A histidine sits in a loop of human Syntenin 1, at a site that also takes in hydrophobic strand residues and one face of a helix. The binder here is an antibody Fv, with a heavy chain (HC) and a light chain (LC), each numbered sequentially like the target. Every structure and binding effect described is a computational prediction, not a measurement.

The target sequence: GAMDPRTITMHKDSTGHVGFIFKNGKITSIVKDSSAARNGLLTEHNICEINGQNVIGLKDSQIADILSTSGTVVTITIMPAF

The starting design: VH: EVQLQQSGAELVKPGASVKLSCTASGFTIRSYNMHWVKQRPEQGLEWIGRIVARNGETRYDPKFQGKATITADTSSNSAYLQVSSLTSEDTAVYYCARDTWTGLGMAYWGQGTSVTVSS VL: DIQMTQTTSSLSASLGDRVTISCRASQDIDHYVNWYQQKPDGTVKLLIYYTNNLESGVPSRFSGSGSGTDYSLTISNLEQEDVATYFCQQTGSDPITFGGGTKLEIK

A model of the two together, with the target as the first chain:
């Protein structure tokens, strides 16, 4: 069957961060002891949605702004990057 | 384009206070953390503290607790640093900076504001 | 507080050289290390964050590495524009602290 998207829900810490790095819309690193790490966010996956908003094709600065303006709960839909 | 524009140089007397401003363009400070950093002549960089501009929560290096006050005004898209009870040790360049969205680095810096404390 | 030590306060190198600037933390900081360039005019730029992530717009001749307490910044193929002071920074524990800086000169 088709590869299913994965949905990961994270919570911002007291400084407003969930703990991953992305470049060109792809998650490249997970910060140790972060919400991203605890909830199993995966590297080498493209970010497709953030809190239901489609982010495919957006510049990294646009994606970063969406994450920054989000509330405490950050839900991200990802798919493997190929 | 993201820019941080800081207020102009200050010449102030010992014992006075000074309030420095840092105005953002190209982003809203409400969505980010803002930092202040001190650099005395011929010395390195010292973190003063940060503010979560959305709610006004601050964190300071203990060395600056009671000496520095960081505030933000989201309506003017500006952060401020007040330094009180000035002495010659407060003569420095003061920078404001914005986090990355990850909080793993200070990606954008203002041009710095020179403060000179002299009698 | 976590102290960040850059034991080399100044460094002189030739164009085209590879230089490495070291930074040691007083305790394990788990890759929470960033590197900044301060030009002679006072302009500060983030180069590397979280040990080895290159900031957008920074030339690929800059790289970072390290773990535990020992971290480094490497500049390959040194260029004249690289004349600056380089600071490491830890963000793993408040208060955020910087190394003392390493001034790079071209001879």
């Amino acid at each position: 069957g088709a590869m299913d998207p994965r949905t990961i829900t994270m919570h911002k810490d007291s400084t407003g961060h969930v703990g991953f790095i992305f470049k060109n819309g792809k998650i490249t690193s997970i910060v140790k002891d972060s919400s991203a790490a605890r909830n199993g966010l995966l590297t080498e996956h493209n970010i497709c949605e953030i809190n239901g908003q489609n982010v495919i094709g957006l510049k990294d600065s646009q994606i970063a702004d969406i994450l920054s303006t989000s509330g405490t709960v950050v839900t991200i839909t990802i798919m493997p990057a190929f | 384009e993201v820019q941080l524009q800081q207020s102009g140089a200050e010449l102030v007397k010992p014992g006075a206070s000074v309030k420095l401003s840092c105005t953002a363009s190209g982003f809203t400070i409400r969505s980010y953390n803002m930092h202040w950093v001190k650099q005395r002549p011929e010395q390195g960089l010292e973190w003063i503290g940060r503010i979560v501009a959305r709610n006004g929560e601050t964190r300071y290096d203990p060395k600056f607790q009671g000496k520095a006050t960081i505030t933000a005004d989201t309506s003017s898209n500006s952060a401020y640093l007040q330094v009180s009870s000035l002495t010659s040790e407060d003569t420095a360049v003061y920078y404001c900076a914005r986090d990355t969205w990850t909080g793993l680095g200070m990606a954008y810096w203002g041009q710095g504001t020179s403060v000179t404390v002299s009698s | 507080d976590i102290q960040m030590t850059q034991t080399t306060s100044s460094l002189s190198a030739s164009l085209g050289d590879r230089v490495t600037i070291s930074c040691r933390a007083s305790q394990d900081i788990d890759h929470y290390v960033n590197w900044y360039q301060q030009k002679p005019d006072g302009t500060v730029k983030l180069l590397i964050y979280y040990t080895n992530n290159l900031e957008s717009g920074v030339p690929s001749r800059f790289s970072g590495s390290g773990s535990g307490t020992d971290y480094s910044l490497t500049i390959s193929n040194l260029e004249q524009e690289d004349v600056a002071t380089y600071f490491c920074q830890q963000t793993g524990s408040d208060p955020i602290t910087f190394g003392g800086g390493t001034k790079l000169e071209i001879k």

At the start, HC CDR-H3 reaches that histidine, target His17, along with the neighbouring strand and helix. CDR-H1 meets the helix and the loop at target Thr15, while the LC covers target Ile21, Val31 and Lys32. Each candidate is built on the running best and compared with it.

We begin with HC Thr102 to Asn, in CDR-H3, where the threonine only grazes target His17 and Phe20. Predicted binding after this substitution is better than that of the starting design, so it becomes the running best. Asn102 hydrogen bonds to the backbone of target Phe20. Elsewhere, HC Tyr32 gains a hydrogen bond to target Ser68, and the HC Trp101 backbone loses one to His17. An amide suits the polar backbone of a strand, which probably explains the gain.

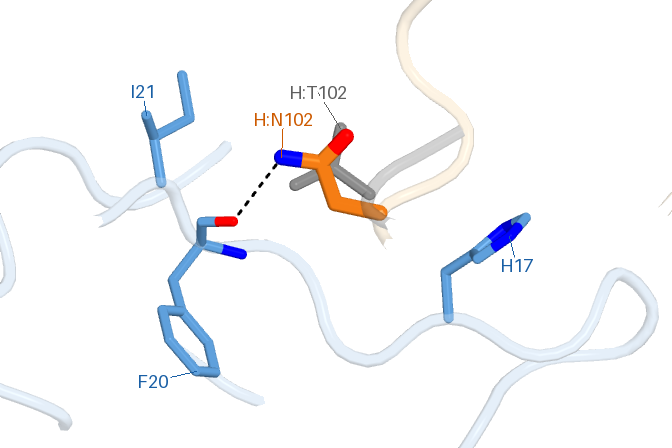
HC Thr102 to Asn beside target His17, Phe20 and Ile21, with the old side chain gray, the new one orange and the target's residues blue. Each close-up shows one of several predicted models, with close polar atoms joined by dashes; the discussion ignores those that don't recur across predictions.

HC Thr100 to Tyr changes a CDR-H3 residue that just brushes target His17. The substitution is expected to weaken binding and is dropped. The tyrosine makes no more contact than the threonine, and neighbouring HC Asp99 loses its hydrogen bond to His17. The ring may disturb the loop while offering nothing in return.

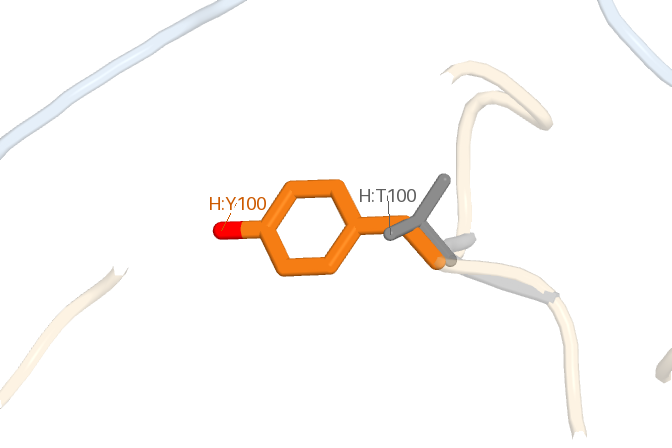
HC Thr100 to Tyr, with no target residue close enough to be drawn.

In CDR-H1, HC Ser31 to His replaces a small residue resting against Ser68 and Thr69 of the target helix. As far as predicted binding goes, the substitution is beneficial, and it joins the running best. Histidine touches the same residues, perhaps covering them more fully with a ring that is still polar enough for their hydroxyl groups.

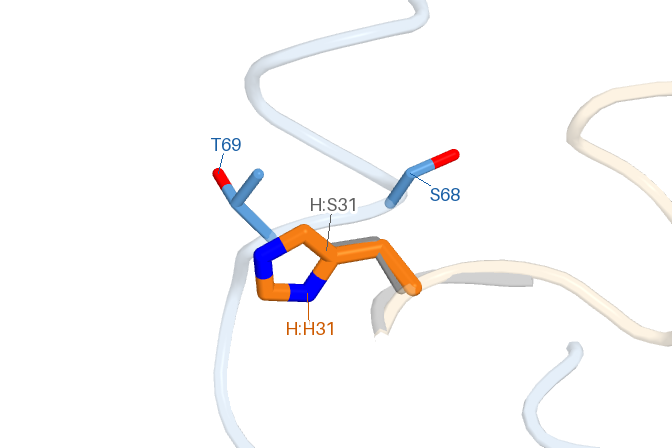
HC Ser31 to His beside target Ser68 and Thr69.

HC Asn102 to Phe swaps out the amide bonded to the target Phe20 backbone. Modelled binding is far worse than that of the running best, so Asn stays. The phenylalanine only skims target His17, Phe20 and Ile21, and HC Asp99 loses its bond to His17. HC Trp101 and LC Tyr32 gain hydrogen bonds involving backbone, to target His17 and Lys32 respectively. The likely problem is that a hydrocarbon ring cannot supply the hydrogen bond to the strand.

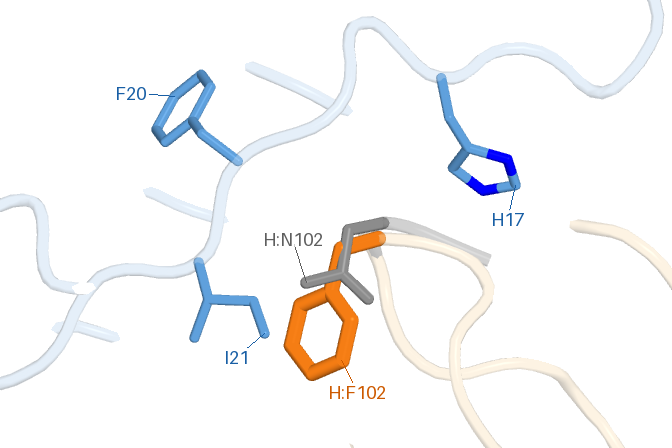
HC Asn102 to Phe beside target His17, Phe20 and Ile21.

LC Tyr49 to Glu alters a framework residue lying against target Ile21. It is expected to weaken binding greatly and is discarded. The glutamate finds no lasting contact, and HC Asn102 loses its bond to the strand, though LC Tyr50 picks up target Ser29. A carboxylate is probably a poor replacement for a ring that covers a hydrophobic side chain.

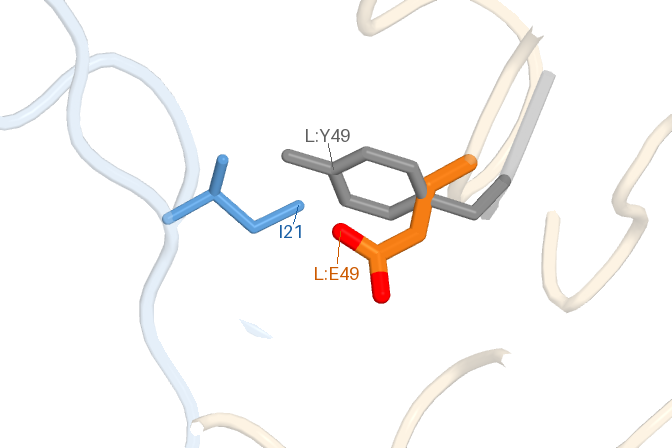
LC Tyr49 to Glu beside target Ile21.

HC Tyr32 to Arg returns to CDR-H1, where the tyrosine leans on target Ser68. For predicted binding the substitution is about neutral, and the running best keeps Tyr. Arginine forms a salt bridge with target Asp65 and a hydrogen bond to Ser68. These may only repay the lost ring contact and the cost of pulling charged groups away from water.

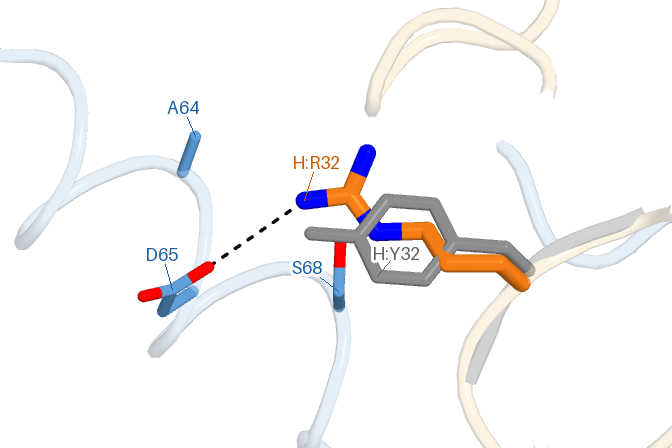
HC Tyr32 to Arg beside target Ala64, Asp65 and Ser68.

LC Tyr32 to Trp enlarges the CDR-L1 ring that sits against target Val31. Computed binding is worse than that of the running best, and the substitution is set aside. Tryptophan still contacts Val31, and the LC Leu54 backbone gains a hydrogen bond to target Lys23. The contacts do not explain the decline, though the larger ring may fit less comfortably.

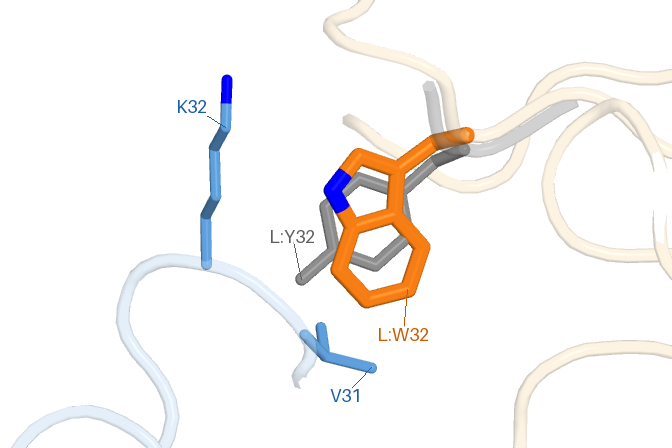
LC Tyr32 to Trp beside target Val31 and Lys32.

One candidate combines HC Leu104 to Phe in CDR-H3 with LC Tyr50 to Lys in CDR-L2. Both original residues nestle against target Ile21 and Val31. The pair is expected to weaken binding sharply, and neither is kept. Phe104 retains both contacts, while Lys50 reaches only Ile21. Crowding by the phenylalanine or a charge beside this greasy patch could be responsible, and the candidate cannot separate them.

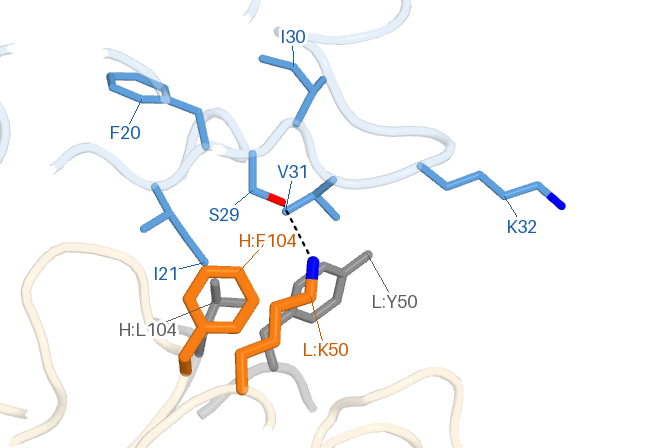
HC Leu104 to Phe and LC Tyr50 to Lys near target Ile21, Val31 and their neighbours.

LC Tyr50 to Gly, made alone, removes the ring spanning target Ile21 and Val31. In the prediction this is strongly detrimental to binding, so Tyr remains. Glycine has no persistent contact with the target, although LC Tyr32 gains a hydrogen bond to the target Lys32 backbone. The tyrosine's cover over the hydrophobic patch appears to matter in its own right.

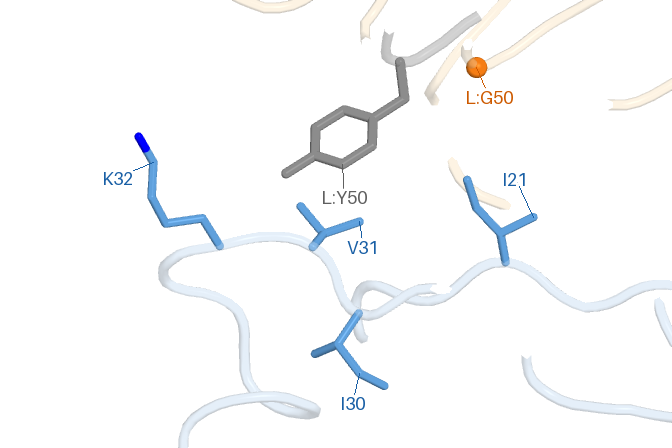
LC Tyr50 to Gly near target Ile21, Ile30, Val31 and Lys32.

HC Asn33 to Ser shortens a CDR-H1 side chain that hydrogen bonds to the backbone of target Thr15. Predicted binding falls far below that of the running best, which keeps Asn. Serine only grazes Thr15. Its hydroxyl can form hydrogen bonds, but it probably cannot reach as far as the amide does.

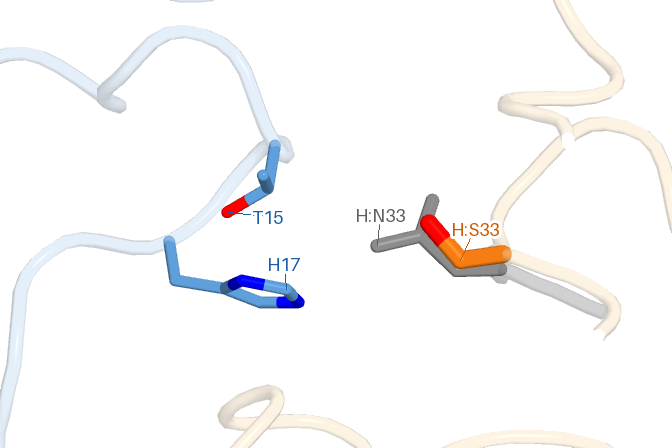
HC Asn33 to Ser beside target Thr15 and His17.

HC Asn102 to Tyr puts a ring with a hydroxyl in place of the amide bonded to the target Phe20 backbone. This is expected to weaken binding greatly and is not adopted. The complex has no reliable predicted arrangement, so there are no new contacts to read. Taken with the Thr and Phe versions, it suggests that this position needs a compact polar group at just the right reach.

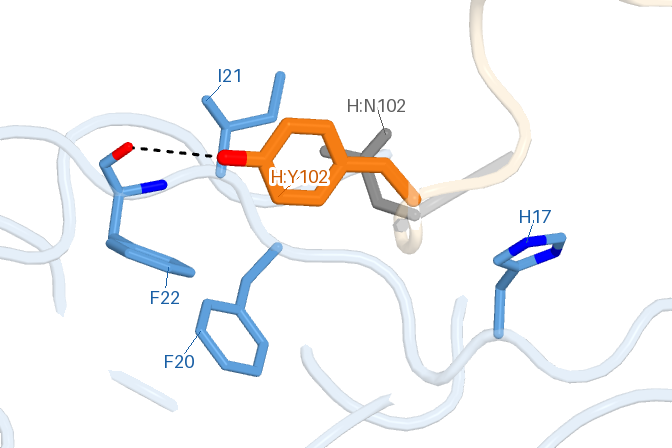
HC Asn102 to Tyr near target His17, Phe20, Ile21 and Phe22.

HC Leu104 to Phe is now paired with LC Tyr50 to Trp, again replacing residues that lie against target Ile21 and Val31. For modelled binding the combination is strongly detrimental, and both are dropped. Phe104 holds its contacts, but Trp50 meets Ile21 and Ser29 instead of Val31. LC Tyr32 also loses Val31, and HC Arg54 comes near the like charge of target Lys12. The added bulk may shift the interface, though neither substitution can be blamed individually.

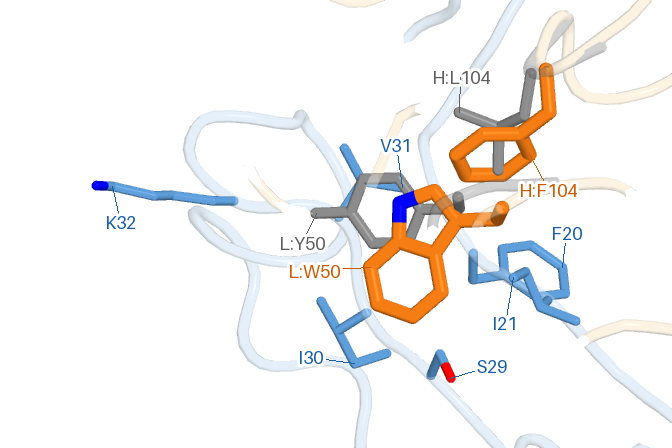
HC Leu104 to Phe and LC Tyr50 to Trp near target Ile21, Ser29, Val31 and their neighbours.

HC Trp101 to Thr replaces the CDR-H3 ring lodged among target Phe20, Phe22, Ala64 and Leu67. Computed binding is far worse than that of the running best, so Trp stays. The variant cannot be placed on the target with any certainty. Threonine is probably much too small to fill this hydrophobic space between strand and helix.

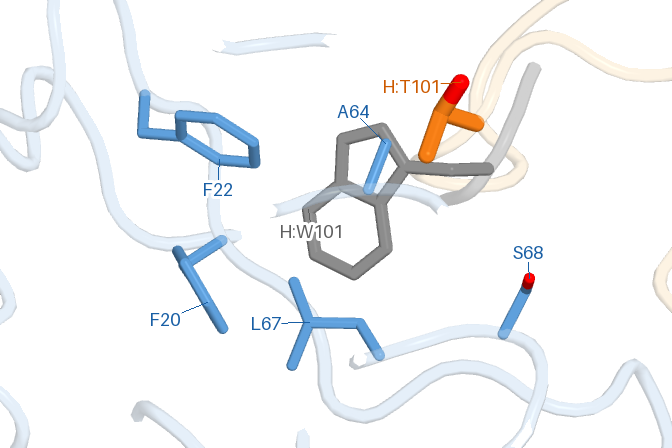
HC Trp101 to Thr near target Phe20, Phe22, Ala64, Leu67 and Ser68.

HC Gly103 to Ser adds a side chain where the CDR-H3 backbone hydrogen bonds to target His17. It is expected to weaken binding substantially and is left behind. Serine only brushes His17 and Ile21. HC Asp99 and Asn102 lose their hydrogen bonds, and HC Leu104 loses target Ile21. New contacts appear, from HC Tyr32 to target Asp65, HC Trp101 to Val18 and HC Asn102 to Ile21. So much rearrangement suggests that the loop depends on glycine's small size or backbone freedom.

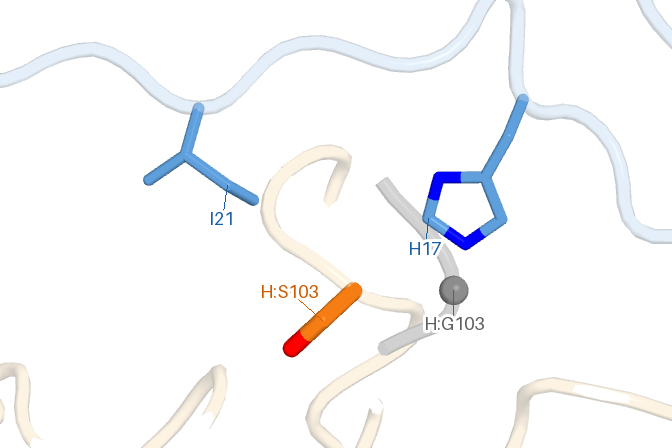
HC Gly103 to Ser beside target His17 and Ile21.

LC Pro95 to Val changes a CDR-L3 residue with no sustained target contact. As far as predicted binding goes, it is beneficial and enters the running best. Valine makes no lasting contact either, so the contacts offer no explanation. An indirect effect on loop shape is possible.

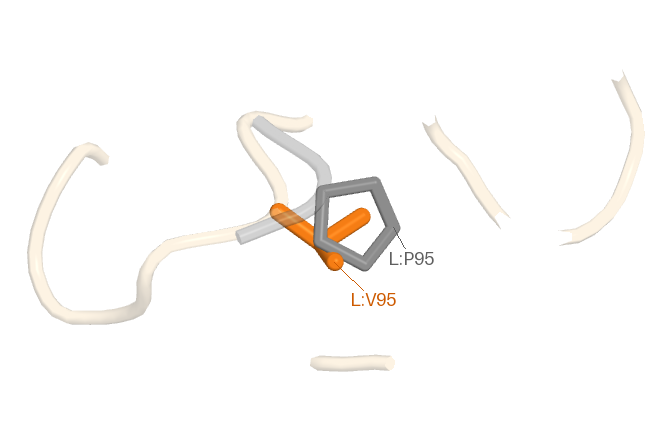
LC Pro95 to Val, with no target residue close enough to be drawn.

Another candidate joins HC Arg54 to Ser in CDR-H2 with HC Thr100 to Asp. The arginine skims the target loop from Asp13 to Gly16, and the threonine grazes target His17. Predicted binding is far worse than that of the running best, and neither is carried forward. No dependable binding geometry emerges. Together they make the binder more negative near target Asp13, which may be unfavourable, but their separate effects are unknown.

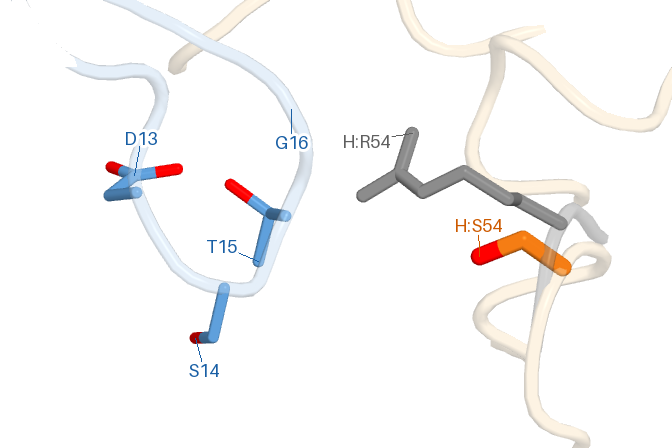
HC Arg54 to Ser, with the variant laid onto the earlier design's pose, near target Asp13, Ser14, Thr15 and Gly16.

HC Asp99 to Glu comes together with LC Tyr32 to His. The CDR-H3 aspartate hydrogen bonds to target His17, and the tyrosine rests against target Val31. The pair is expected to improve binding, and both enter the running best. Glu99 keeps the bond to His17, while His32 only grazes Val31. The longer acid might reach its partner more easily, or the smaller ring might relieve crowding, but neither can take the credit alone.

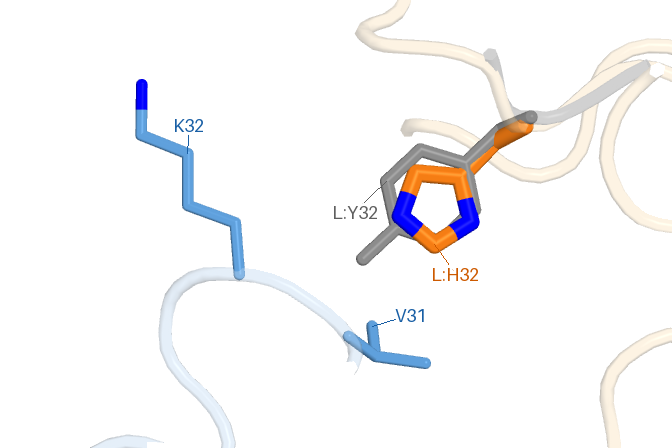
LC Tyr32 to His beside target Val31 and Lys32.

That candidate is the best overall. It carries HC Ser31 to His, Asp99 to Glu and Thr102 to Asn, plus LC Tyr32 to His and Pro95 to Val. Its predicted binding is far better than that of the starting design, and its interface is modelled with confidence.

The final design: VH: EVQLQQSGAELVKPGASVKLSCTASGFTIRHYNMHWVKQRPEQGLEWIGRIVARNGETRYDPKFQGKATITADTSSNSAYLQVSSLTSEDTAVYYCARETWNGLGMAYWGQGTSVTVSS VL: DIQMTQTTSSLSASLGDRVTISCRASQDIDHHVNWYQQKPDGTVKLLIYYTNNLESGVPSRFSGSGSGTDYSLTISNLEQEDVATYFCQQTGSDVITFGGGTKLEIK

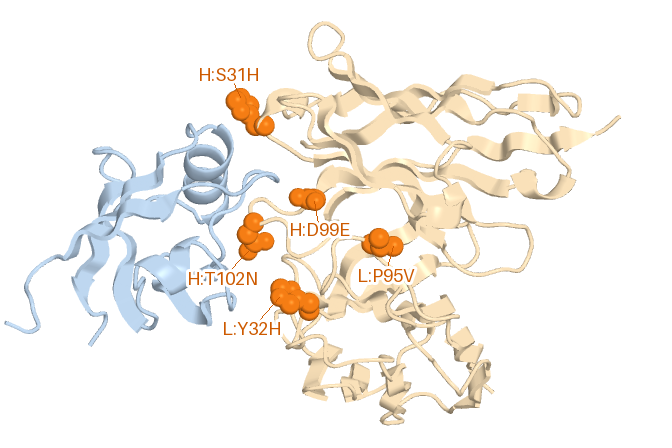
The whole final complex, with the target pale blue, the binder pale orange and the side chains that differ from the start shown as orange spheres.

For this target, the predictions favor hydrophobic cover in two places. HC Trp101 supplies a large ring among target Phe20, Phe22, Ala64 and Leu67, while LC Tyr49, LC Tyr50 and HC Leu104 cover the patch formed by target Ile21 and Val31. Around these, they favor polar groups with the right reach: asparagines at HC 33 and 102 for the target Thr15 and Phe20 backbones, and an acid at HC 99 for target His17. At the helix, histidine is preferred to serine at HC 31, and Tyr and Arg do about equally well at HC 32. Away from direct contact, valine is preferred to proline at LC 95.

The predictions argue against shrinking HC Trp101, HC Asn33 or LC Tyr50, putting an acid at LC 49, or giving HC Gly103 a side chain. They also disfavor the aromatic rings tried at HC 100 and 102 and tryptophan at LC 32. Phenylalanine at HC 104 is suspect, though it is only ever tried alongside a change at LC 50.